# Designing a minibinder against FliJ

A methionine, with its flexible, oily side chain, sits on a helix of the bacterial flagellar protein FliJ, near histidines, cysteines and charged residues. What should a 64-residue helical minibinder present to such a surface?

Target sequence: MMPFPLQTVLDVRKRQEERSLMDFVEEVRCLKEEKERLGGLQRQVNDALGLLRNLQEKTVEVMEMEMHLVHVRCCRRLVQEQRSVVEQREEEVRARRERLVHAMKERKVMETLRDHHDGEQKKKEETREQAAMDERAIIGARRKKK

Starting binder: MSEAEKRIKELYKEAFKLFNEEAPSPEKIREVLKEAKKYKDHPEQKRKAILLEKFLKAMLQMVE

Modelled complex:
Amino acid sequence: MMPFPLQTVLDVRKRQEERSLMDFVEEVRCLKEEKERLGGLQRQVNDALGLLRNLQEKTVEVMEMEMHLVHVRCCRRLVQEQRSVVEQREEEVRARRERLVHAMKERKVMETLRDHHDGEQKKKEETREQAAMDERAIIGARRKKK
Amino acid sequence: MSEAEKRIKELYKEAFKLFNEEAPSPEKIREVLKEAKKYKDHPEQKRKAILLEKFLKAMLQMVE
Repeated sequence: MMPFPLQTVLDVRKRQEERSLMDFVEEVRCLKEEKERLGGLQRQVNDALGLLRNLQEKTVEVMEMEMHLVHVRCCRRLVQEQRSVVEQREEEVRARRERLVHAMKERKVMETLRDHHDGEQKKKEETREQAAMDERAIIGARRKKK
Repeated sequence: MSEAEKRIKELYKEAFKLFNEEAPSPEKIREVLKEAKKYKDHPEQKRKAILLEKFLKAMLQMVE
């Protein structure tokens, strides 16, 4: 049985797939961390708004009200900036997913070629074995007539 | 106006000054934050001190 002539290419494609998988998994982990950070910042906005609601019936100095408004604005800016970071990370995850899918397809193409090669080599071996058995029977039949 | 009230107003003014700077020093923000925390249990200034603390912490998140 002859070895698959493109085995080295298959091995390279398997390694490429493994790297793409690890890259994808790491980026998903990073995205999760960034989303958790976003959740924390969103809670800060809610807390800031809650402080404003707690002032509804109180007389509040202009300086204190000004600080509430700037604090809310500051917290909202943090959320806006982190939302952009999450969006960028989501794009990177999609890109790494596409690379993984591509690597999987390339590996599958090579495995299909190897499976066909091995199947054809098995058929050739079976044909040689049958021909050898037929040859021995013919030789044996000729000797008996003699 | 109480001594605590005067001090809280001074800290508010300092916090606004830091916020309006292009590159405020994180160390100065922490100094004002440390002062604000002294009033977190003050019977009359607690509300203002808590707000000031939260704002300063948000500023630190922005510059760091």

Every structure and outcome here is a computed estimate, presumably reasonable but never measured. Each round mutates the baseline, the best design so far, and is judged against it.

## Round 1: Leu51→Phe

Q: Binder Leu51, on helix 3, has no consistent contact with the target. What does Leu51→Phe do to predicted affinity?

A: It lowers it sharply, and the baseline stays. The variant has no reliable placement on FliJ. Perhaps a rigid ring is too bulky here.

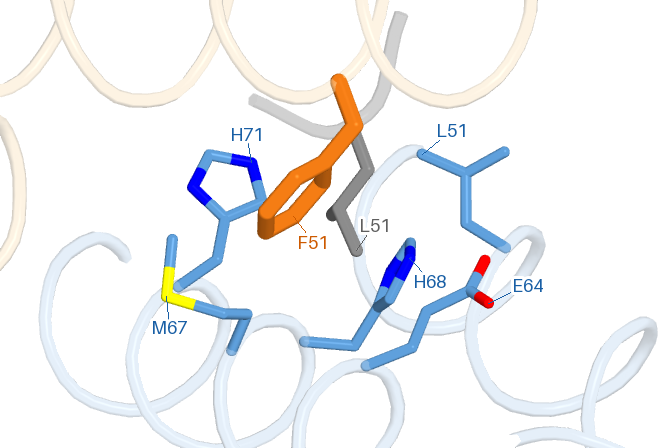
Binder Leu51→Phe with target Leu51, Met67 and His71, showing the old side chain in gray, the new in orange and target residues in blue. Only one of the repeated predictions is pictured each time, with dashes for its possible hydrogen bonds; a bond that most other predictions lack is treated as absent in the text.

## Round 2: Arg47→Gln

Q: Binder Arg47, also on helix 3, lacks a regular partner. Which binds more strongly, Arg47→Gln or the baseline?

A: The baseline, by prediction, so it stays. The variant's position is uncertain. Losing a positive charge may matter, but no contact accounts for the drop.

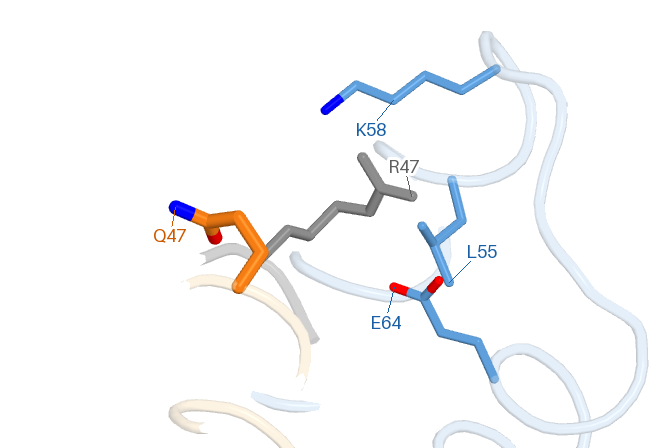
Binder Arg47→Gln with target Leu55, Lys58 and Glu64.

## Round 3: Tyr12→Val and Phe19→Met

Q: Neither of these helix 1 aromatics touches the target consistently. Would a binder with Tyr12→Val and Phe19→Met outcompete the baseline?

A: No, it is expected to lose badly and is dropped. It finds no dependable pose. Two rings vanish together, so this round cannot blame either mutation.

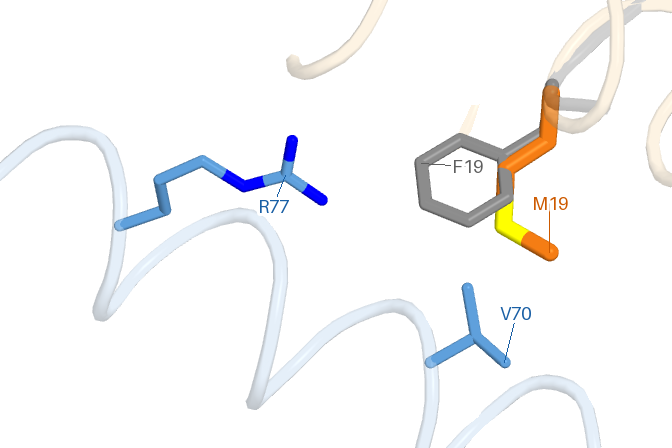
Binder Phe19→Met with target Val70 and Arg77, the variant overlaid on the baseline's pose.

## Round 4: Leu51→Glu

Q: Leu51→Glu puts a charge on the binder leucine that has no settled partner. Is binding up, down or flat?

A: Far down in the prediction, with no trustworthy placement, and the baseline holds. Together with round 1, this suggests the position prefers a modest, nonpolar side chain.

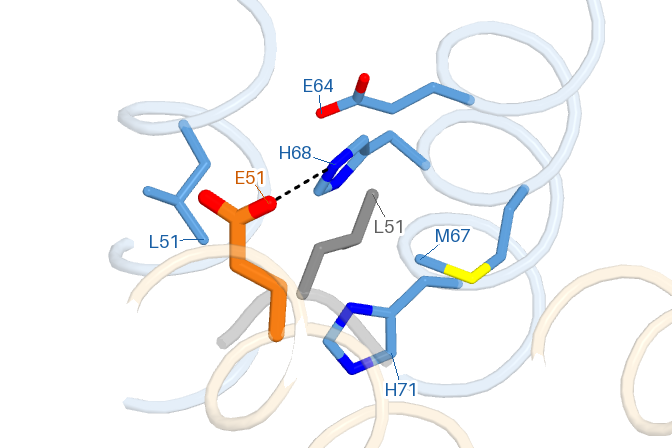
Binder Leu51→Glu with target Glu64, Met67 and His68.

## Round 5: Phe19→Met

Q: Binder Phe19 has no lasting target contact. With Phe19→Met alone, is binding increased, decreased or unchanged?

A: Increased, as modelled, and this becomes the baseline. Met19 only grazes target Val70, which hardly explains the gain, though its flexibility may help. The result points to Tyr12→Val as the likely trouble in round 3.

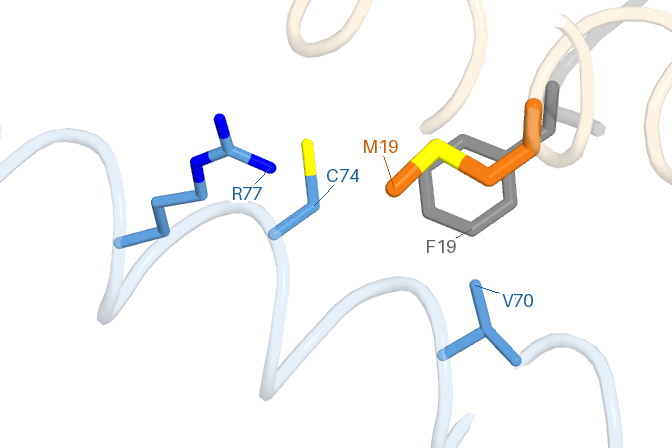
Binder Phe19→Met with target Val70, Cys74 and Arg77.

## Round 6: Phe55→Thr

Q: Binder Phe55, on helix 3, rests against target Met67, Val70 and His71. How does Phe55→Thr alter recognition?

A: Predicted recognition improves, and Thr55 is carried forward. It keeps the same partners. Binder Phe16 now meets target Met63 and binder Leu52 meets target Met67, while binder Lys54 leaves target Leu51. The smaller side chain probably lets its neighbours settle closer.

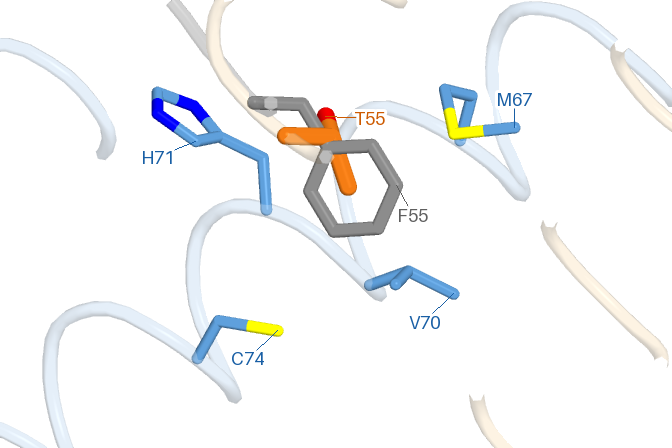
Binder Phe55→Thr with target Met67, Val70 and His71.

## Round 7: Lys54→Leu and Gln61→Lys

Q: On binder helix 3, Lys54 lies against target His71, and Gln61 against target Leu78. What do Lys54→Leu and Gln61→Lys do to affinity?

A: They leave predicted affinity about the same, so neither is kept. Leu54 only brushes His71, while Lys61 still reaches Leu78. Lysine's carbon chain may stand in for glutamine's, although the two mutations could also offset each other.

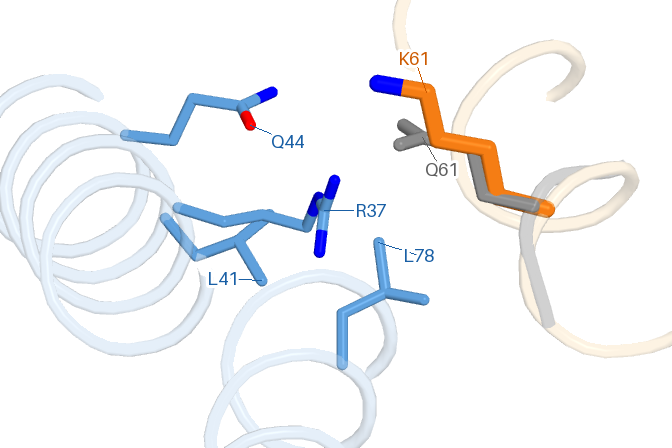
Binder Gln61→Lys with target Arg37, Leu41, Gln44 and Leu78.

## Round 8: Leu52→Asn

Q: Binder Leu52, on helix 3, leans on target Met67. Which ranks as the stronger binder, Leu52→Asn or the baseline?

A: The baseline is computed to be stronger and remains. Asn52 scarcely reaches Met67. A polar amide is presumably a poor partner for oily methionine.

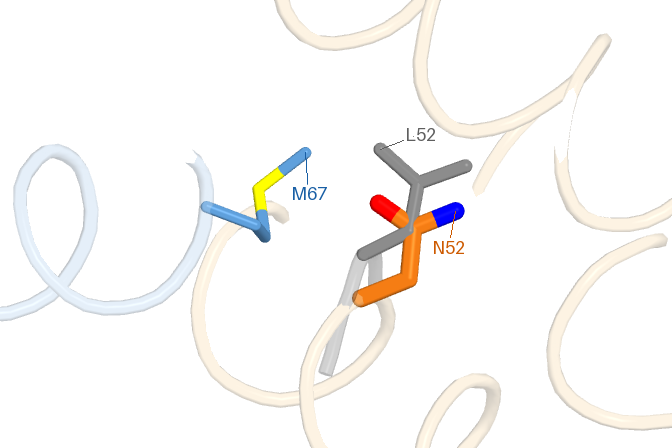
Binder Leu52→Asn with target Met67.

## Round 9: Ala15→Ser

Q: Binder Ala15, on helix 1, lightly touches target Met67. Would Ala15→Ser outcompete the baseline?

A: Plausibly not: they are evenly matched in the prediction, and alanine stays. Ser15 makes the same faint contact, probably too marginal for a hydroxyl to matter.

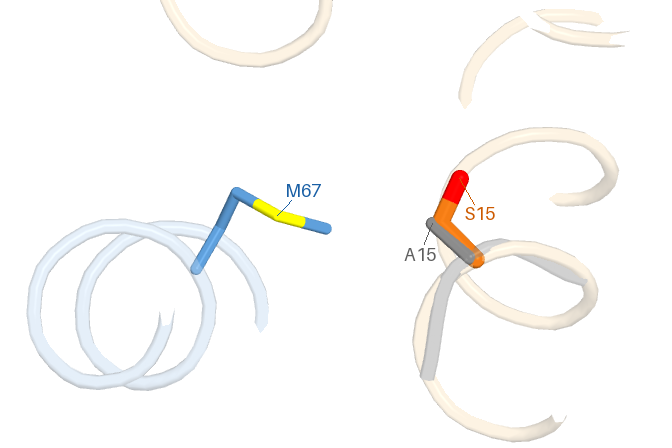
Binder Ala15→Ser with target Met67.

## Round 10: Leu51→Ile and Met62→Leu

Q: Binder Leu51 now sits against target Met67, His68 and His71. Binder Met62, at the end of helix 3, covers target Cys74, Arg77 and Leu78. Is binding up, down or flat after Leu51→Ile and Met62→Leu?

A: Up, by prediction, and both join the baseline. Each keeps its partners, while binder Lys48 gains target Glu64 and binder Lys54 regains target Leu51. Reshaping these nonpolar side chains may improve the fit, but the credit cannot be divided.

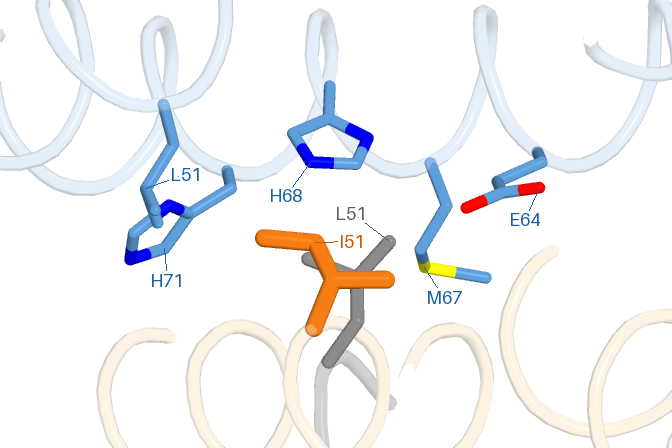
Binder Leu51→Ile with target Met67, His68 and His71.

## Round 11: Lys54→Met and Thr55→Arg

Q: Binder Lys54 touches target Leu51 and His71, and binder Thr55 touches target Met67, Val70 and His71. Do Lys54→Met and Thr55→Arg increase binding, decrease it or leave it unchanged?

A: Predicted binding decreases greatly, no credible pose emerges, and both are dropped. A long, charged arginine in a spot that suits threonine is the likelier culprit, though neither mutation is tried alone.

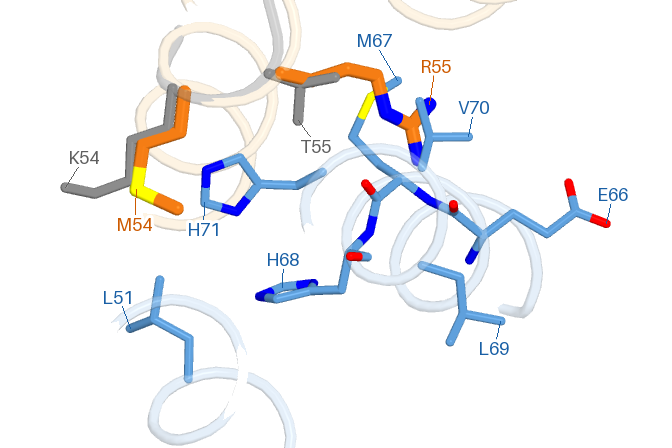
Binder Lys54→Met and Thr55→Arg with target Leu51, Met67, Val70 and His71, the variant overlaid on the baseline's pose.

## Round 12: Lys48→His

Q: Binder Lys48, on helix 3, forms a salt bridge with target Glu61 and lies along Glu64. How does Lys48→His alter recognition?

A: Modelled recognition is essentially unchanged, so lysine stays. His48 keeps Glu64 but loses the bridge, while binder Tyr12 gains Glu64 and binder Ala15 presses closer to target Met67. Those contacts may compensate, or the bridge may be worth little.

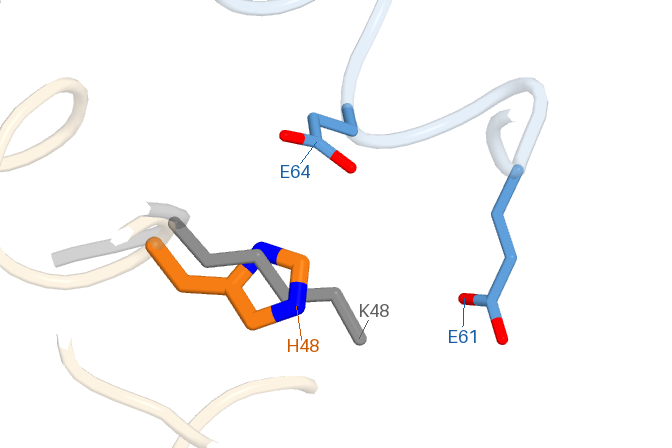
Binder Lys48→His with target Glu61 and Glu64.

## Round 13: Leu52→Tyr

Q: Binder Leu52 still rests on target Met67. What does Leu52→Tyr do to affinity?

A: It lowers predicted affinity steeply and is discarded. Tyr52 still contacts Met67, and binder Met19 joins it, but binder Phe16 loses target Val70. Like-charge pairings, binder Glu5 with target Glu61 and binder Arg47 with target Lys58, also separate. Such scattered changes suggest that the large ring shifts the whole binder.

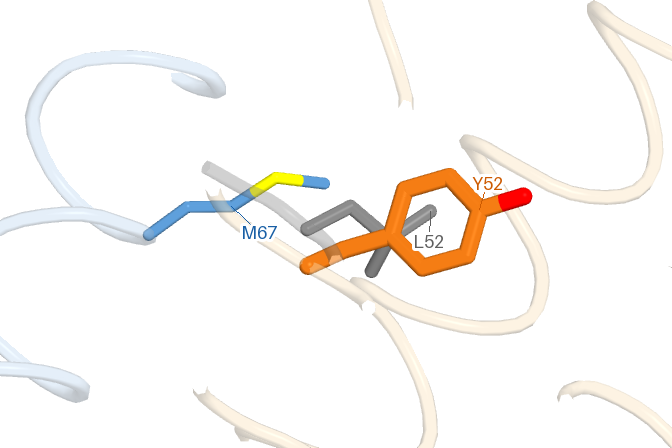
Binder Leu52→Tyr with target Met67.

## Round 14: Met19→Phe

Q: Binder Met19 now lies against target Val70 and Arg73. Which binds more strongly, the reversion Met19→Phe or the baseline?

A: Neither; the predictions look equivalent, and methionine stays. Phe19 extends to target Cys74 and Arg77. Binder Ala15 closes on target Met67, binder Thr55 hydrogen-bonds to that residue's backbone, and binder Ile51 trades target His71 for Leu55. Methionine's earlier advantage apparently depends on the rest of the binder.

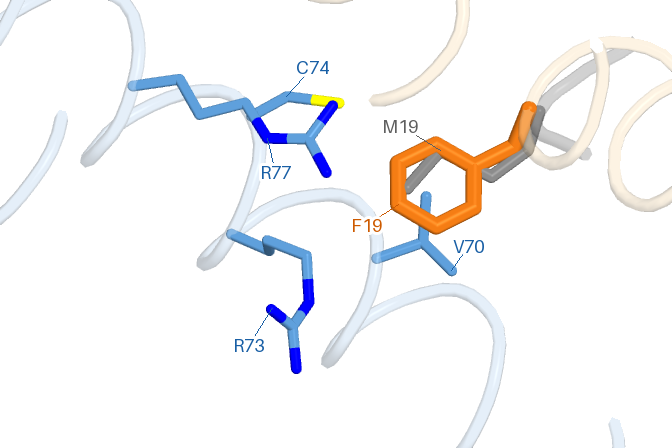
Binder Met19→Phe with target Val70, Arg73, Cys74 and Arg77.

## Round 15: Lys13→Met

Q: Binder Lys13, on helix 1, just skims target Met63. Would Lys13→Met outcompete the baseline?

A: Plausibly not; their expected binding is about level, and lysine remains. Met13 holds no regular contact, so this position probably lies too far out to contribute.

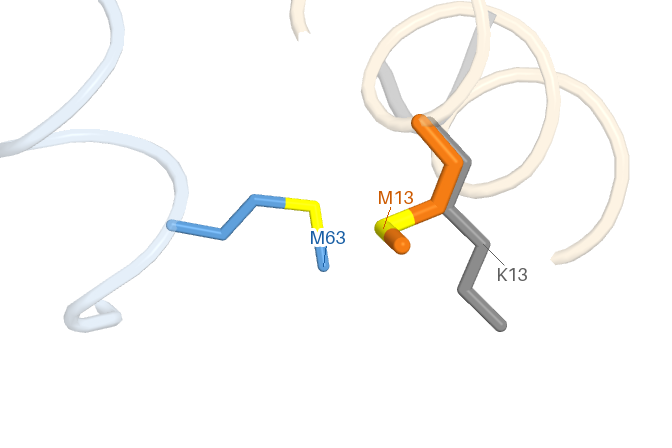
Binder Lys13→Met with target Met63.

## Round 16: Ala15→Ser and Met19→Phe

Q: Binder Ala15 grazes target Met67, and binder Met19 meets target Val70 and Arg73. Is binding up, down or flat with Ala15→Ser and Met19→Phe together?

A: Flat, as computed, and neither is adopted. Ser15 keeps the light touch, and Phe19 adds target Cys74. Each is neutral alone, and they show no sign of cooperating.

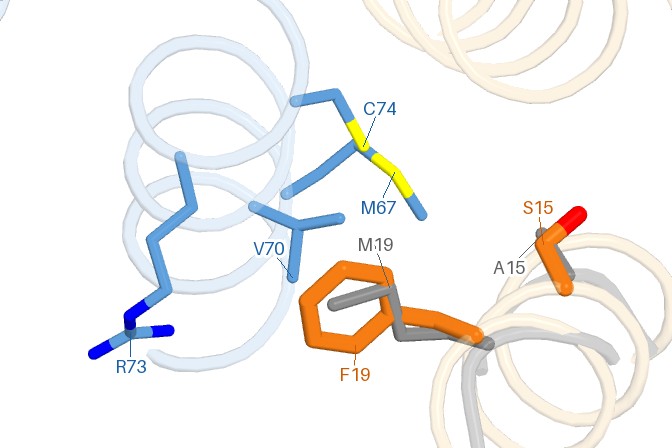
Binder Ala15→Ser and Met19→Phe with target Met67, Val70, Arg73 and Cys74.

## Round 17: Glu5→Tyr and Met59→Phe

Q: Binder Glu5, on helix 1, sits near the like-charged target Glu61. Binder Met59, on helix 3, brushes target Cys74. Is binding increased, decreased or unchanged by Glu5→Tyr and Met59→Phe?

A: About unchanged in the prediction, so the baseline stands. Tyr5 touches and hydrogen-bonds to Glu61, and Phe59 settles against Cys74. Other contacts form too, including a backbone hydrogen bond between binder Lys54 and target His71. However, binder Phe16, Ile51 and Lys54 lose their packing against target Val70, His71 and Leu51, respectively. Gains and losses may cancel.

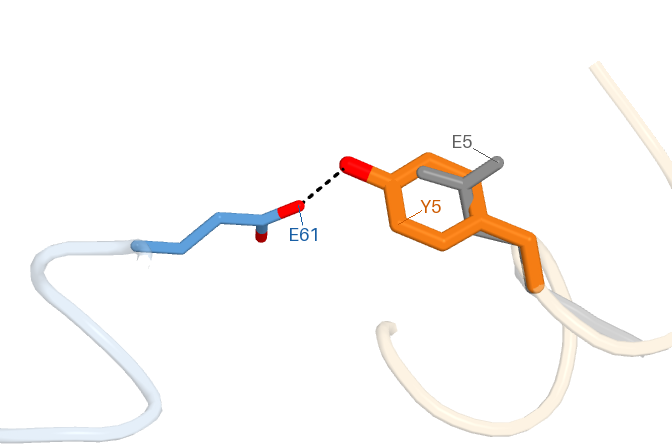
Binder Glu5→Tyr with target Glu61.

## Round 18: Arg47→His

Q: Binder Arg47 now forms a salt bridge with target Glu64, but also sits near positive target Lys58. How does Arg47→His alter recognition?

A: Predicted recognition hardly moves, and arginine stays. His47 only glances off Glu64. Removing an attraction and a repulsion together may come out even.

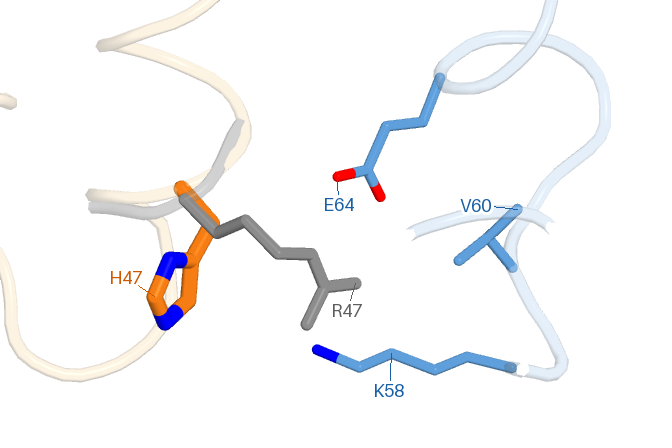
Binder Arg47→His with target Lys58, Val60 and Glu64.

## The resulting design

The best design is the round 10 baseline, carrying Phe19→Met, Leu51→Ile, Phe55→Thr and Met62→Leu. It is predicted to bind far better than the start, with a confidently modelled interface.

Final binder: MSEAEKRIKELYKEAFKLMNEEAPSPEKIREVLKEAKKYKDHPEQKRKAIILEKTLKAMLQLVE

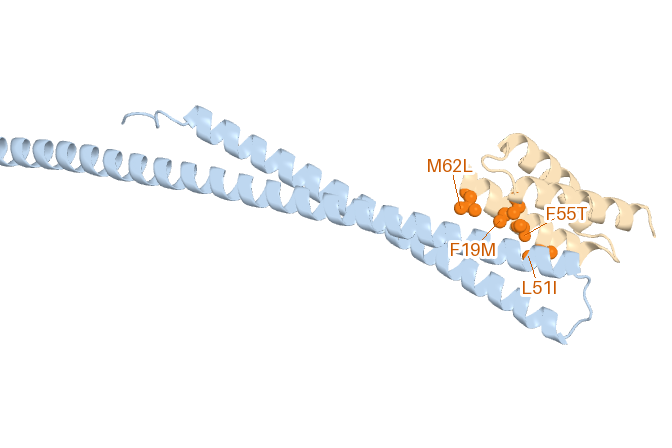
The final complex, with the target in pale blue, the binder in pale orange and side chains that differ from the start as orange spheres.

## What FliJ wants from a binder

The predictions favor a close, largely nonpolar fit around target Met67, Val70 and His71. On binder helix 3, that means a medium aliphatic side chain at 51, leucine at 52 and a small residue such as threonine at 55. Further along, binder Leu62 covers target Cys74, Arg77 and Leu78, with binder Gln61 also against Leu78.

On binder helix 1, the aromatics Tyr12 and Phe16 lie over target Met63 and Met67, and Phe16 also reaches Glu66 and Val70. Binder position 19 takes methionine or, in the improved design, phenylalanine. At the edge, binder Arg47 and Lys48 pair with target Glu64 and Glu61, yet histidine serves about as well at either position, though glutamine at 47 fares worse in the starting design.

The predictions disfavor phenylalanine or glutamate at binder position 51, asparagine or tyrosine at 52, and probably valine at 12 and arginine at 55. They reward side chains that fit the central patch, while extra contacts around its rim bring no clear gain.